# An antibody Fv against a Nocardioides NTF2 family protein

The binder covers a mostly helical surface of a nuclear transport factor 2 family protein from Nocardioides, where basic side chains lie beside a hydrophobic patch.

Target sequence: MSTRSLVERYLDAVNTHDWATLVAVFHPDVTIQHGMTLSTSGRDKAIRLLTAVVAQFAEHEDRPTRFIVEGDSAAVEITFVGTLPDGTEITFPAADVIDTDGERITRVVSWYDTAAVVPQIRKES

Starting Fv: VH: QVQLVQSGAEVKKPGSSVKVSCKASGYTFTSYSIHWVRQAPGQGLEWMGEIIPKAGVADYNQRFKGRVTITADESTSTAYMELSSLRSEDTAVYYCARLPLTGRLYLDIWGQGTLVTVSS VL: DIVMTQTPLSLSVTPGQPASISCRSSQSLVFAFGIDQLHWYLQKPGQSPQLLIYEASKRFSGVPDRFSGSGSGTDFTLKISRVEAEDVGVYYCMQNNFDSLTFGQGTKLEIK

Folding the sequences together gives this model.
């Protein structure tokens, strides 16, 4: 499977809560880095972290806007869109850097600017 | 009513083992993990580990790894914590508490506690 | 491991007066999207701990509005605007980062 196809499966799985596909796509020893402070190692903990991240929203979507692929690695520019439980809509740009071993994802790093996100969340009533 | 009900107090000798139970009621057992936290007399709270009942997956504080085993039985909605090779410093109240697997990271309901006394 | 340090470890307060408890973590507690995963518990004498404040500043269901939480990153504060007799006990801050769950040392609050 191509690096791009593997990354697209990952994004689709997160967007649709298809955790079974994440089990298939992730290497057992996959690592996640989410911003500067959140990290985990191992496939089970990675899926649990992602579940906790998306659970903050009633609706959410990572929309890929640009792929840069080199060998078994990709950088993906993303527009995140989401809706909080109270109906507040948020959006911000993000970037994922993803490594694979040619068959499964071994590392996902997600970057975004909290200055772009926190003010949108804090406007809720 | 959501409850976690623990087994009764125990008196144990050094070198033995203790197994404390935590029976859940009033909620969907597999929607929460169960944590174990202990408190020695006059001391603070110390996390021992967690079990996710559906997967049977336990994670332990490294301080206790090798001596603690945490398990769960879905059919009885009961979690267990077993601590082996007991020492006098293991005298404590042992609590179970649940954590929502829906993305919250706090312990919302606690058991009543089980006093384990280790003395010769 | 993340170390949680509370100050003071003990305080004695006249009823009706405010109280303030500080919690400092050795690492940032900011979770995804800027939400601090810092929680406050009260253990009343002879009871199990009970949740007061979650995600640094949100009051748990049934908690009186005299309790408030603030702070971000590594420095957090629990405030009681007017201490009442039923507020006696030990207060703990707690963090959970999926690898470990750690509590502060506790702050004992007494009525004077």

All structures here are computed models, and all binding outcomes are predictions rather than measurements. Numbering is sequential along each chain. Binder residues carry H: (heavy) or L: (light), and unprefixed residues are the target's. Each variant is made from, and compared with, the best design so far, called the incumbent.

## The light-chain loops

With H:L99N, L:S28L and L:F31L, is predicted binding tightened or loosened?

Loosened, by the look of it. In CDR-L1, L:Phe31 rests against Leu38, Leu49, Ala52 and Val53, whereas leucine reaches only Thr37. H:Leu99 loses a marginal contact with Arg48, and position L:28 makes no lasting contact either way, so the missing ring is the likeliest cause.

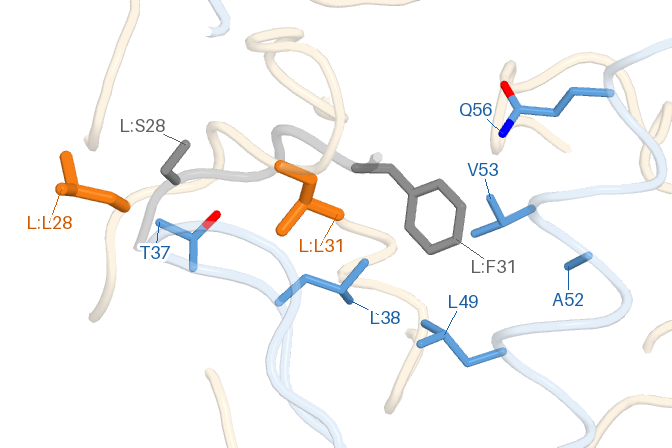
L:F31L and L:S28L with Thr37, Leu38, Leu49 and Val53, showing old side chains in gray, new ones in orange and target residues in blue. Dashes in these pictures mark polar contacts in a single prediction; the text follows the consensus of the predictions, so the two can differ.

Should I expect L:A32S and L:F98T to leave binding intact, or change it?

Expect it to stay about intact. L:Ser32 keeps alanine's contact with Val53, adds His34 and hydrogen-bonds to Gln56. In CDR-L3, threonine gives up most of L:Phe98's packing against Arg48 and Leu49. Gains and losses may cancel, and the start remains the incumbent.

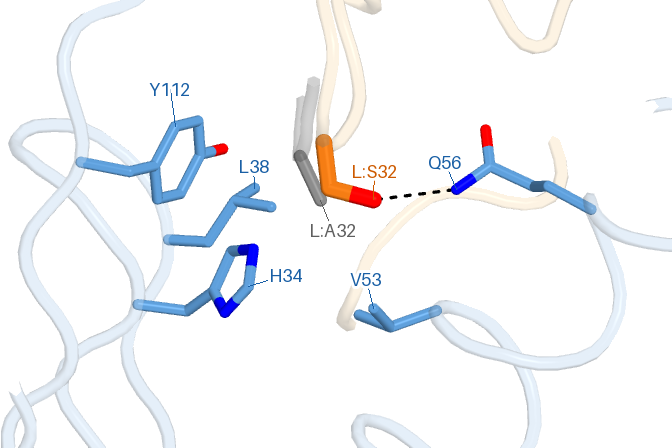
L:A32S with His34, Val53 and Gln56.

Is the variant with L:S28T and L:F31S affinity-enhancing, affinity-reducing or neutral?

Affinity-reducing, in the prediction. The binder cannot be placed reliably, so there are no new contacts to read. A small, polar serine is presumably a poor substitute for L:Phe31 on the hydrophobic patch.

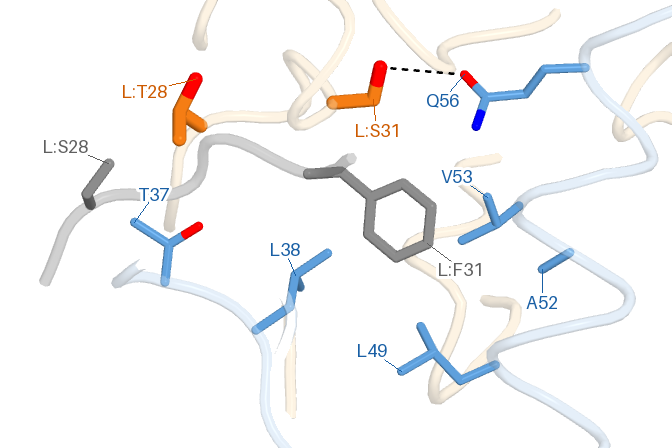
L:F31S and L:S28T with Leu38, Leu49, Ala52 and Val53.

## The heavy-chain loops along the target helix

Is binding preserved, improved or reduced following H:I52W and H:L101I?

Improved, as modelled, and this variant becomes the incumbent. In CDR-H2, H:Ile52 meets only Arg48, while the broader tryptophan also covers Asp44 and Lys45. Position H:101 in CDR-H3 stays peripheral. Arg48 gains hydrogen bonds from H:Ser33 and the H:Pro100 backbone, plus packing from H:Leu99, which may outweigh the lost salt bridge between L:Asp99 and Lys45.

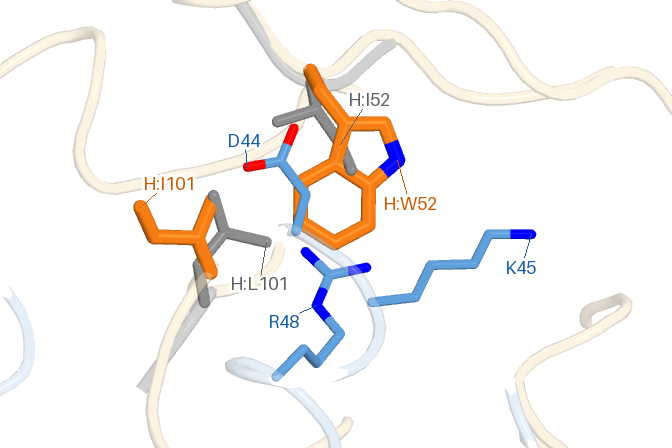
H:I52W and H:L101I with Asp44, Lys45 and Arg48, the old binder laid onto the new pose.

Could H:T102R and H:R104G give the binder a tighter hold?

Yes, a tighter hold is predicted, and both carry forward. H:Thr102 lies against Trp19 and Thr51. The longer arginine instead meets His17 and Ala58, hydrogen-bonds to the Ala58 backbone and pairs its charge with Glu59. H:Gly104 replaces the old arginine's contacts at Ala55 with a hydrogen bond between backbones. The pose shifts, taking H:Trp52 off Asp44 and Arg48. Either substitution, or both, could account for the gain.

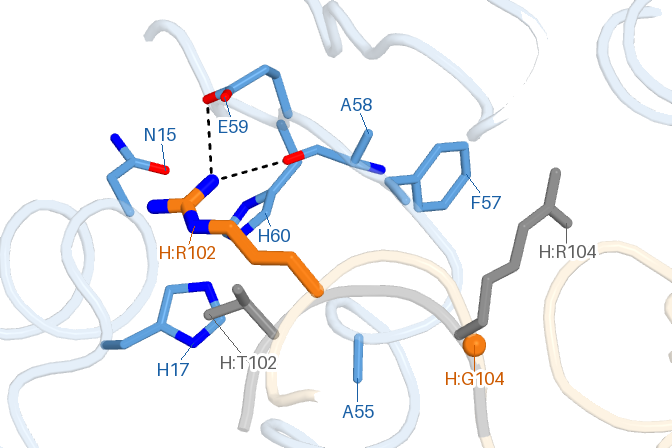
H:T102R and H:R104G with His17, Ala55, Ala58 and Glu59, the old binder laid onto the new pose.

With H:W52I, H:K54A and H:I101L, is modelled binding tightened or loosened?

Tightened, it appears, making this the incumbent. In the shifted pose H:Trp52 only grazes Thr51, while the restored isoleucine packs against both Arg48 and Thr51. H:Ala54 settles against Trp19, where lysine has no stable partner, and H:Val57 gains Ile47 and Arg48. H:Leu101 remains marginal. Compact side chains seem to let CDR-H2 sit closer in this pose.

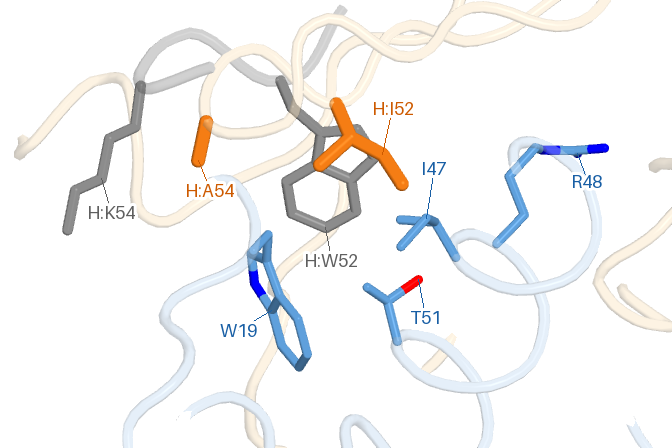
H:W52I and H:K54A with Trp19, Ile47, Arg48 and Thr51.

Should I expect H:G104P and H:L105V to leave binding intact, or change it?

Expect a large change for the worse. Proline has no backbone NH to donate, and the bond from H:Gly104 to Ala55 disappears, as does that from H:Gly103 to Phe57. The shorter valine only brushes Ala52 and Gln56, which H:Leu105 packs against. Both backbone pairing and side-chain fit probably suffer.

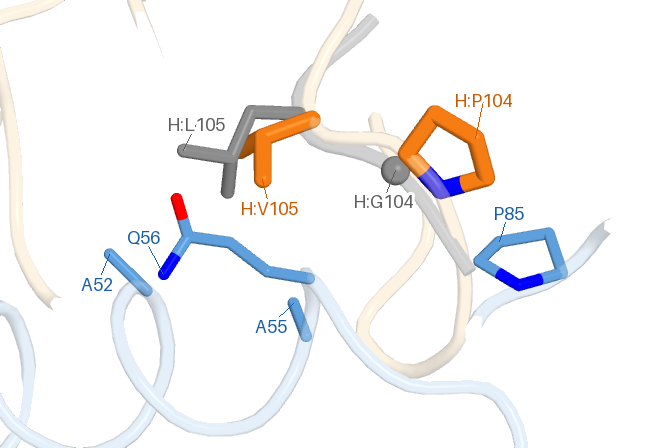
H:L105V and H:G104P with Ala52, Ala55 and Gln56.

## The flanks of the site

Does the variant with H:A55L and L:G34E class as affinity-enhancing, affinity-reducing or neutral?

It is computed to be affinity-reducing. H:Leu55 keeps alanine's contact with Trp19, but H:Ala54 and H:Ile52 lose their packing, suggesting that the extra bulk displaces the loop. L:Glu34 trades glycine's backbone hydrogen bond to Arg122 for contact with Thr114 and Val118, neither of which complements its charge.

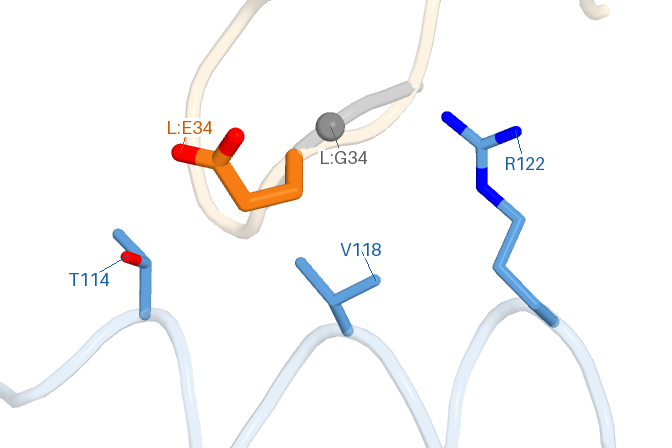
L:G34E with Thr114, Val118 and Arg122.

Is predicted binding preserved, improved or reduced following H:A55G and H:R102I?

Reduced. Glycine lacks the methyl group that H:Ala55 sets against Trp19, and H:Ala54 leaves that ring too. H:Ile102 touches His17, Val54 and Ala58 but cannot reproduce arginine's hydrogen bond or its salt bridge to Glu59. Either loss could matter.

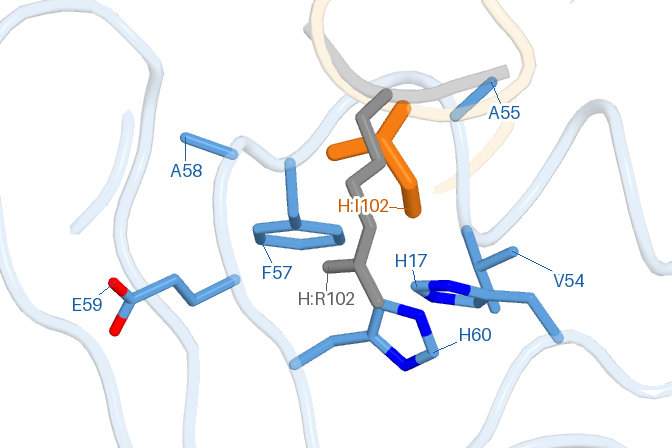
H:R102I with His17, Val54, Ala58 and Glu59.

Could H:R102T and L:F98W give the binder a tighter hold?

No, the modelled hold stays similar, and the incumbent stands. Threonine gives up H:Arg102's polar links to Ala58 and Glu59. L:Trp98 keeps phenylalanine's contacts with Thr40, Arg48 and Leu49 and adds Lys45, while L:Asp99 gains a salt bridge to Arg48. The light chain may be making up for a heavy-chain loss.

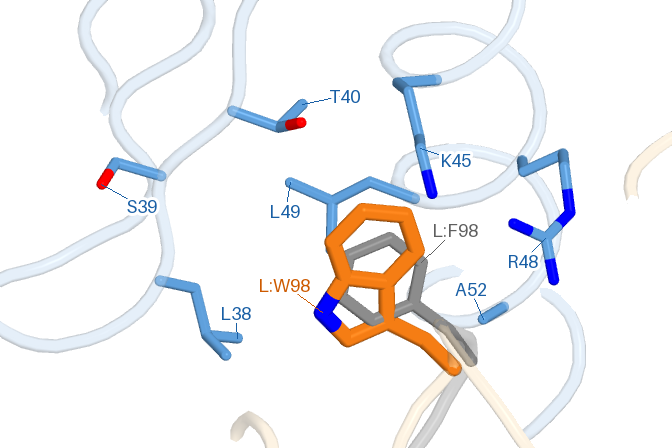
L:F98W with Thr40, Lys45, Arg48 and Leu49.

## CDR-H3 and its neighbouring loops

With H:G103F, H:G104L and L:A32F, is binding tightened or loosened?

Greatly loosened, the prediction says. The glycines' backbone bonds to Ala55 and Phe57 vanish, and the binder adopts a different pose. There H:Phe103 meets Val53, Gln56, Phe57 and Ile121, H:Leu104 meets Arg122, and L:Phe32 extends beyond Val53 to His34, Leu38 and Leu49. This added packing apparently cannot replace the close backbone fit.

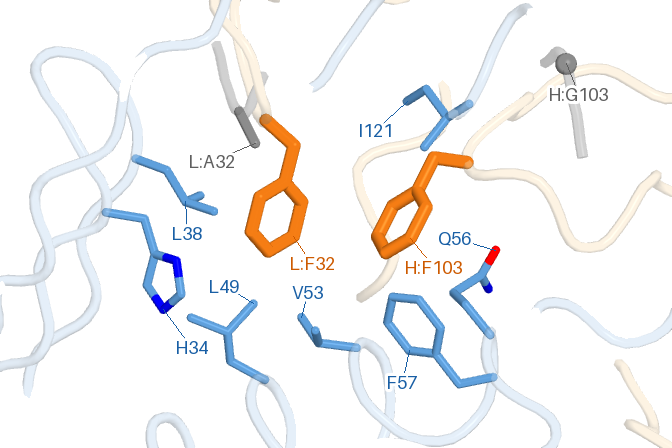
H:G103F and L:A32F with Leu38, Val53, Phe57 and Ile121, the old binder laid onto the new pose.

Should I expect H:A54K and H:R102T to leave binding intact, or change it?

Expect a change for the worse. H:Lys54 swaps alanine's packing on Trp19 for a hydrogen bond to the His17 backbone. H:Thr102 keeps His17 but loses the links to Ala58 and Glu59. Since H:R102T is roughly neutral alongside L:F98W, the cost here may come from the lysine, from the absence of that compensation, or from both.

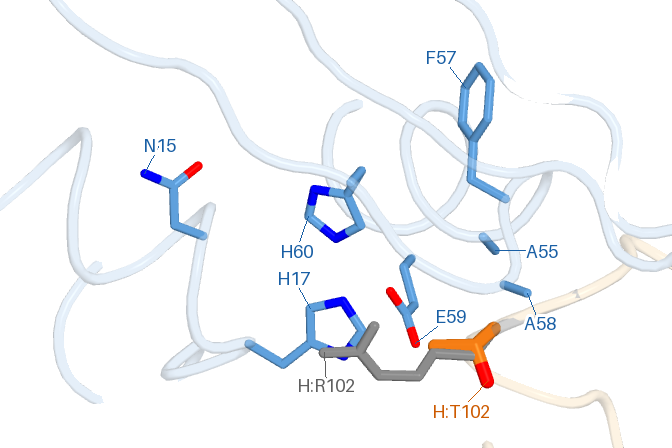
H:R102T with His17, Ala58 and Glu59.

Is the variant with H:I52T and H:L101I affinity-enhancing, affinity-reducing or neutral?

Affinity-reducing, as modelled. The smaller, polar threonine loses H:Ile52's packing on Arg48 and Thr51 and merely skims Trp19. H:Ala54 comes off Trp19 and H:Val57 off Arg48. H:Ile101 meets His17 more firmly than leucine does, but seemingly not enough to offset a less well seated CDR-H2.

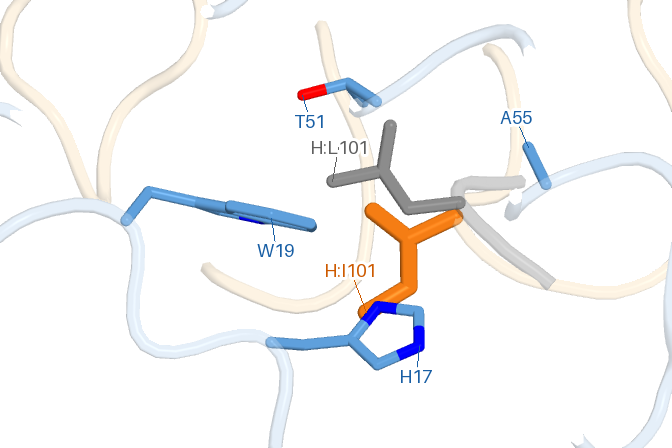
H:L101I with His17, Trp19, Thr51 and Ala55.

Is binding preserved, improved or reduced following H:A54W, H:R102L and L:I35W?

It is predicted to be reduced. H:Trp54 still contacts Trp19, and L:Trp35 adds Phe57 and Leu84 to isoleucine's partners, Gln56 and Ile121. However, H:Leu102 lies against His17 and Val54 without arginine's salt bridge, and H:Ile52 loses Arg48 and Thr51. The larger rings do not appear to repay these losses.

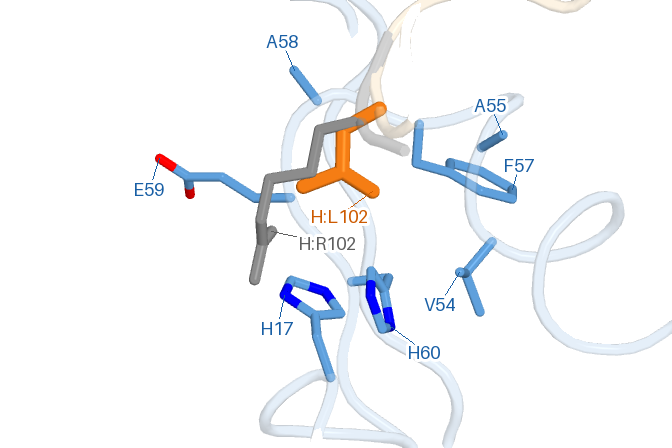
H:R102L with His17, Val54 and Glu59.

Could H:G103V and L:F33P give the binder a tighter hold?

No, the computed hold is far looser, and the pose is different. L:Phe33 nestles among Val53, Phe57, Phe92, Tyr112, Val117 and Ile121, whereas proline only grazes Thr114 and Ala115. H:Val103 loses glycine's backbone bonds and scarcely reaches Arg122. Two likely anchors go at once, so their shares cannot be separated.

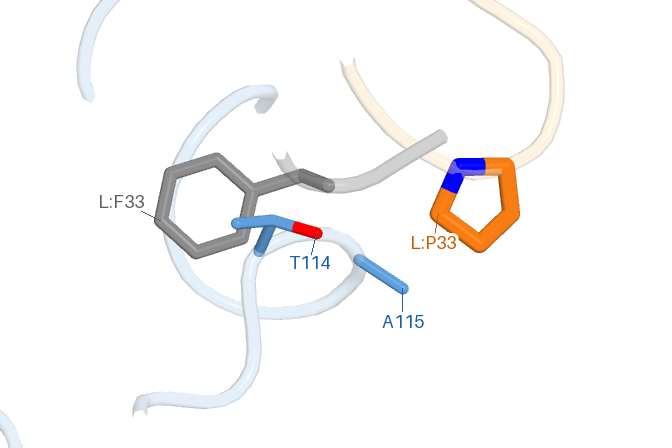
L:F33P with Thr114 and Ala115, the old binder laid onto the new pose.

With H:V57R, H:D59Q and H:G104M, is predicted binding tightened or loosened?

Loosened by a wide margin. H:Arg57 forms a salt bridge with Asp44 but gives up valine's packing on Asp44, Ile47 and Arg48. Neutral H:Gln59 hydrogen-bonds to Arg48 in place of aspartate's salt bridges to Lys45 and Arg48. H:Met104 loses the backbone bond to Ala55, and H:Ile52 and H:Ala54 also lose their packing. The damage is probably spread over both loops.

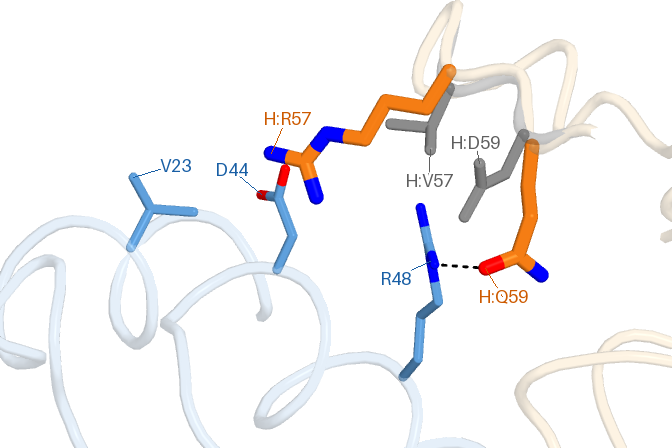
H:V57R and H:D59Q with Val23, Asp44 and Arg48, the old binder laid onto the new pose.

## The whole interface

The best design is the incumbent established by H:W52I, H:K54A and H:I101L. Two of those restore starting residues, so its net substitutions are H:K54A, H:T102R and H:R104G. It is predicted to bind far better than the start, with a confidently modelled interface.

Final Fv: VH: QVQLVQSGAEVKKPGSSVKVSCKASGYTFTSYSIHWVRQAPGQGLEWMGEIIPAAGVADYNQRFKGRVTITADESTSTAYMELSSLRSEDTAVYYCARLPLRGGLYLDIWGQGTLVTVSS VL: DIVMTQTPLSLSVTPGQPASISCRSSQSLVFAFGIDQLHWYLQKPGQSPQLLIYEASKRFSGVPDRFSGSGSGTDFTLKISRVEAEDVGVYYCMQNNFDSLTFGQGTKLEIK

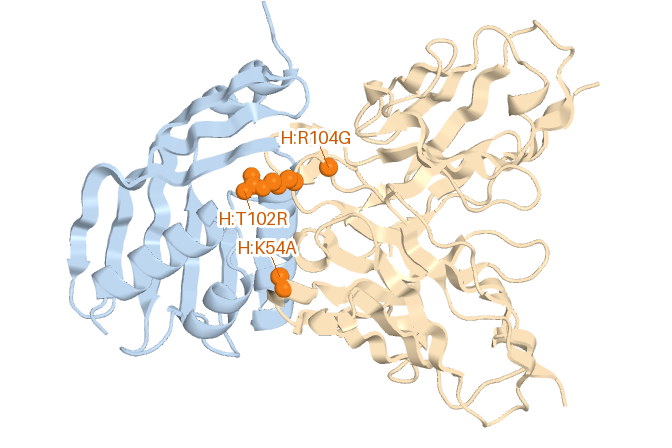
The final complex, with the target pale blue, the binder pale orange and side chains that differ from the start as orange spheres.

On the light chain, the predictions favor aromatic rings at L:31 and L:33 to cover the hydrophobic surface around Leu49, Val53 and Phe57. Positions L:32 and L:98 look more tolerant, at least in the pairings that leave predicted binding similar. Across both chains, acidic H:Glu50, H:Asp59 and L:Asp99 complement the basic Lys45 and Arg48.

In the final pose, they favor compact nonpolar side chains in CDR-H2: isoleucine at H:52 and valine at H:57 against Arg48, and alanines at H:54 and H:55 against Trp19. In CDR-H3 they favor arginine at H:102 to reach Glu59, leucine at H:105 against Ala52 and Gln56, and glycines at H:103 and H:104 for backbone pairing.

Because substitutions come in groups, these preferences are inferences. The predictions argue against removing the CDR-L1 rings or adding bulk that unseats CDR-H2, and most of all against replacing the two CDR-H3 glycines, since every large predicted loss involves at least one of them.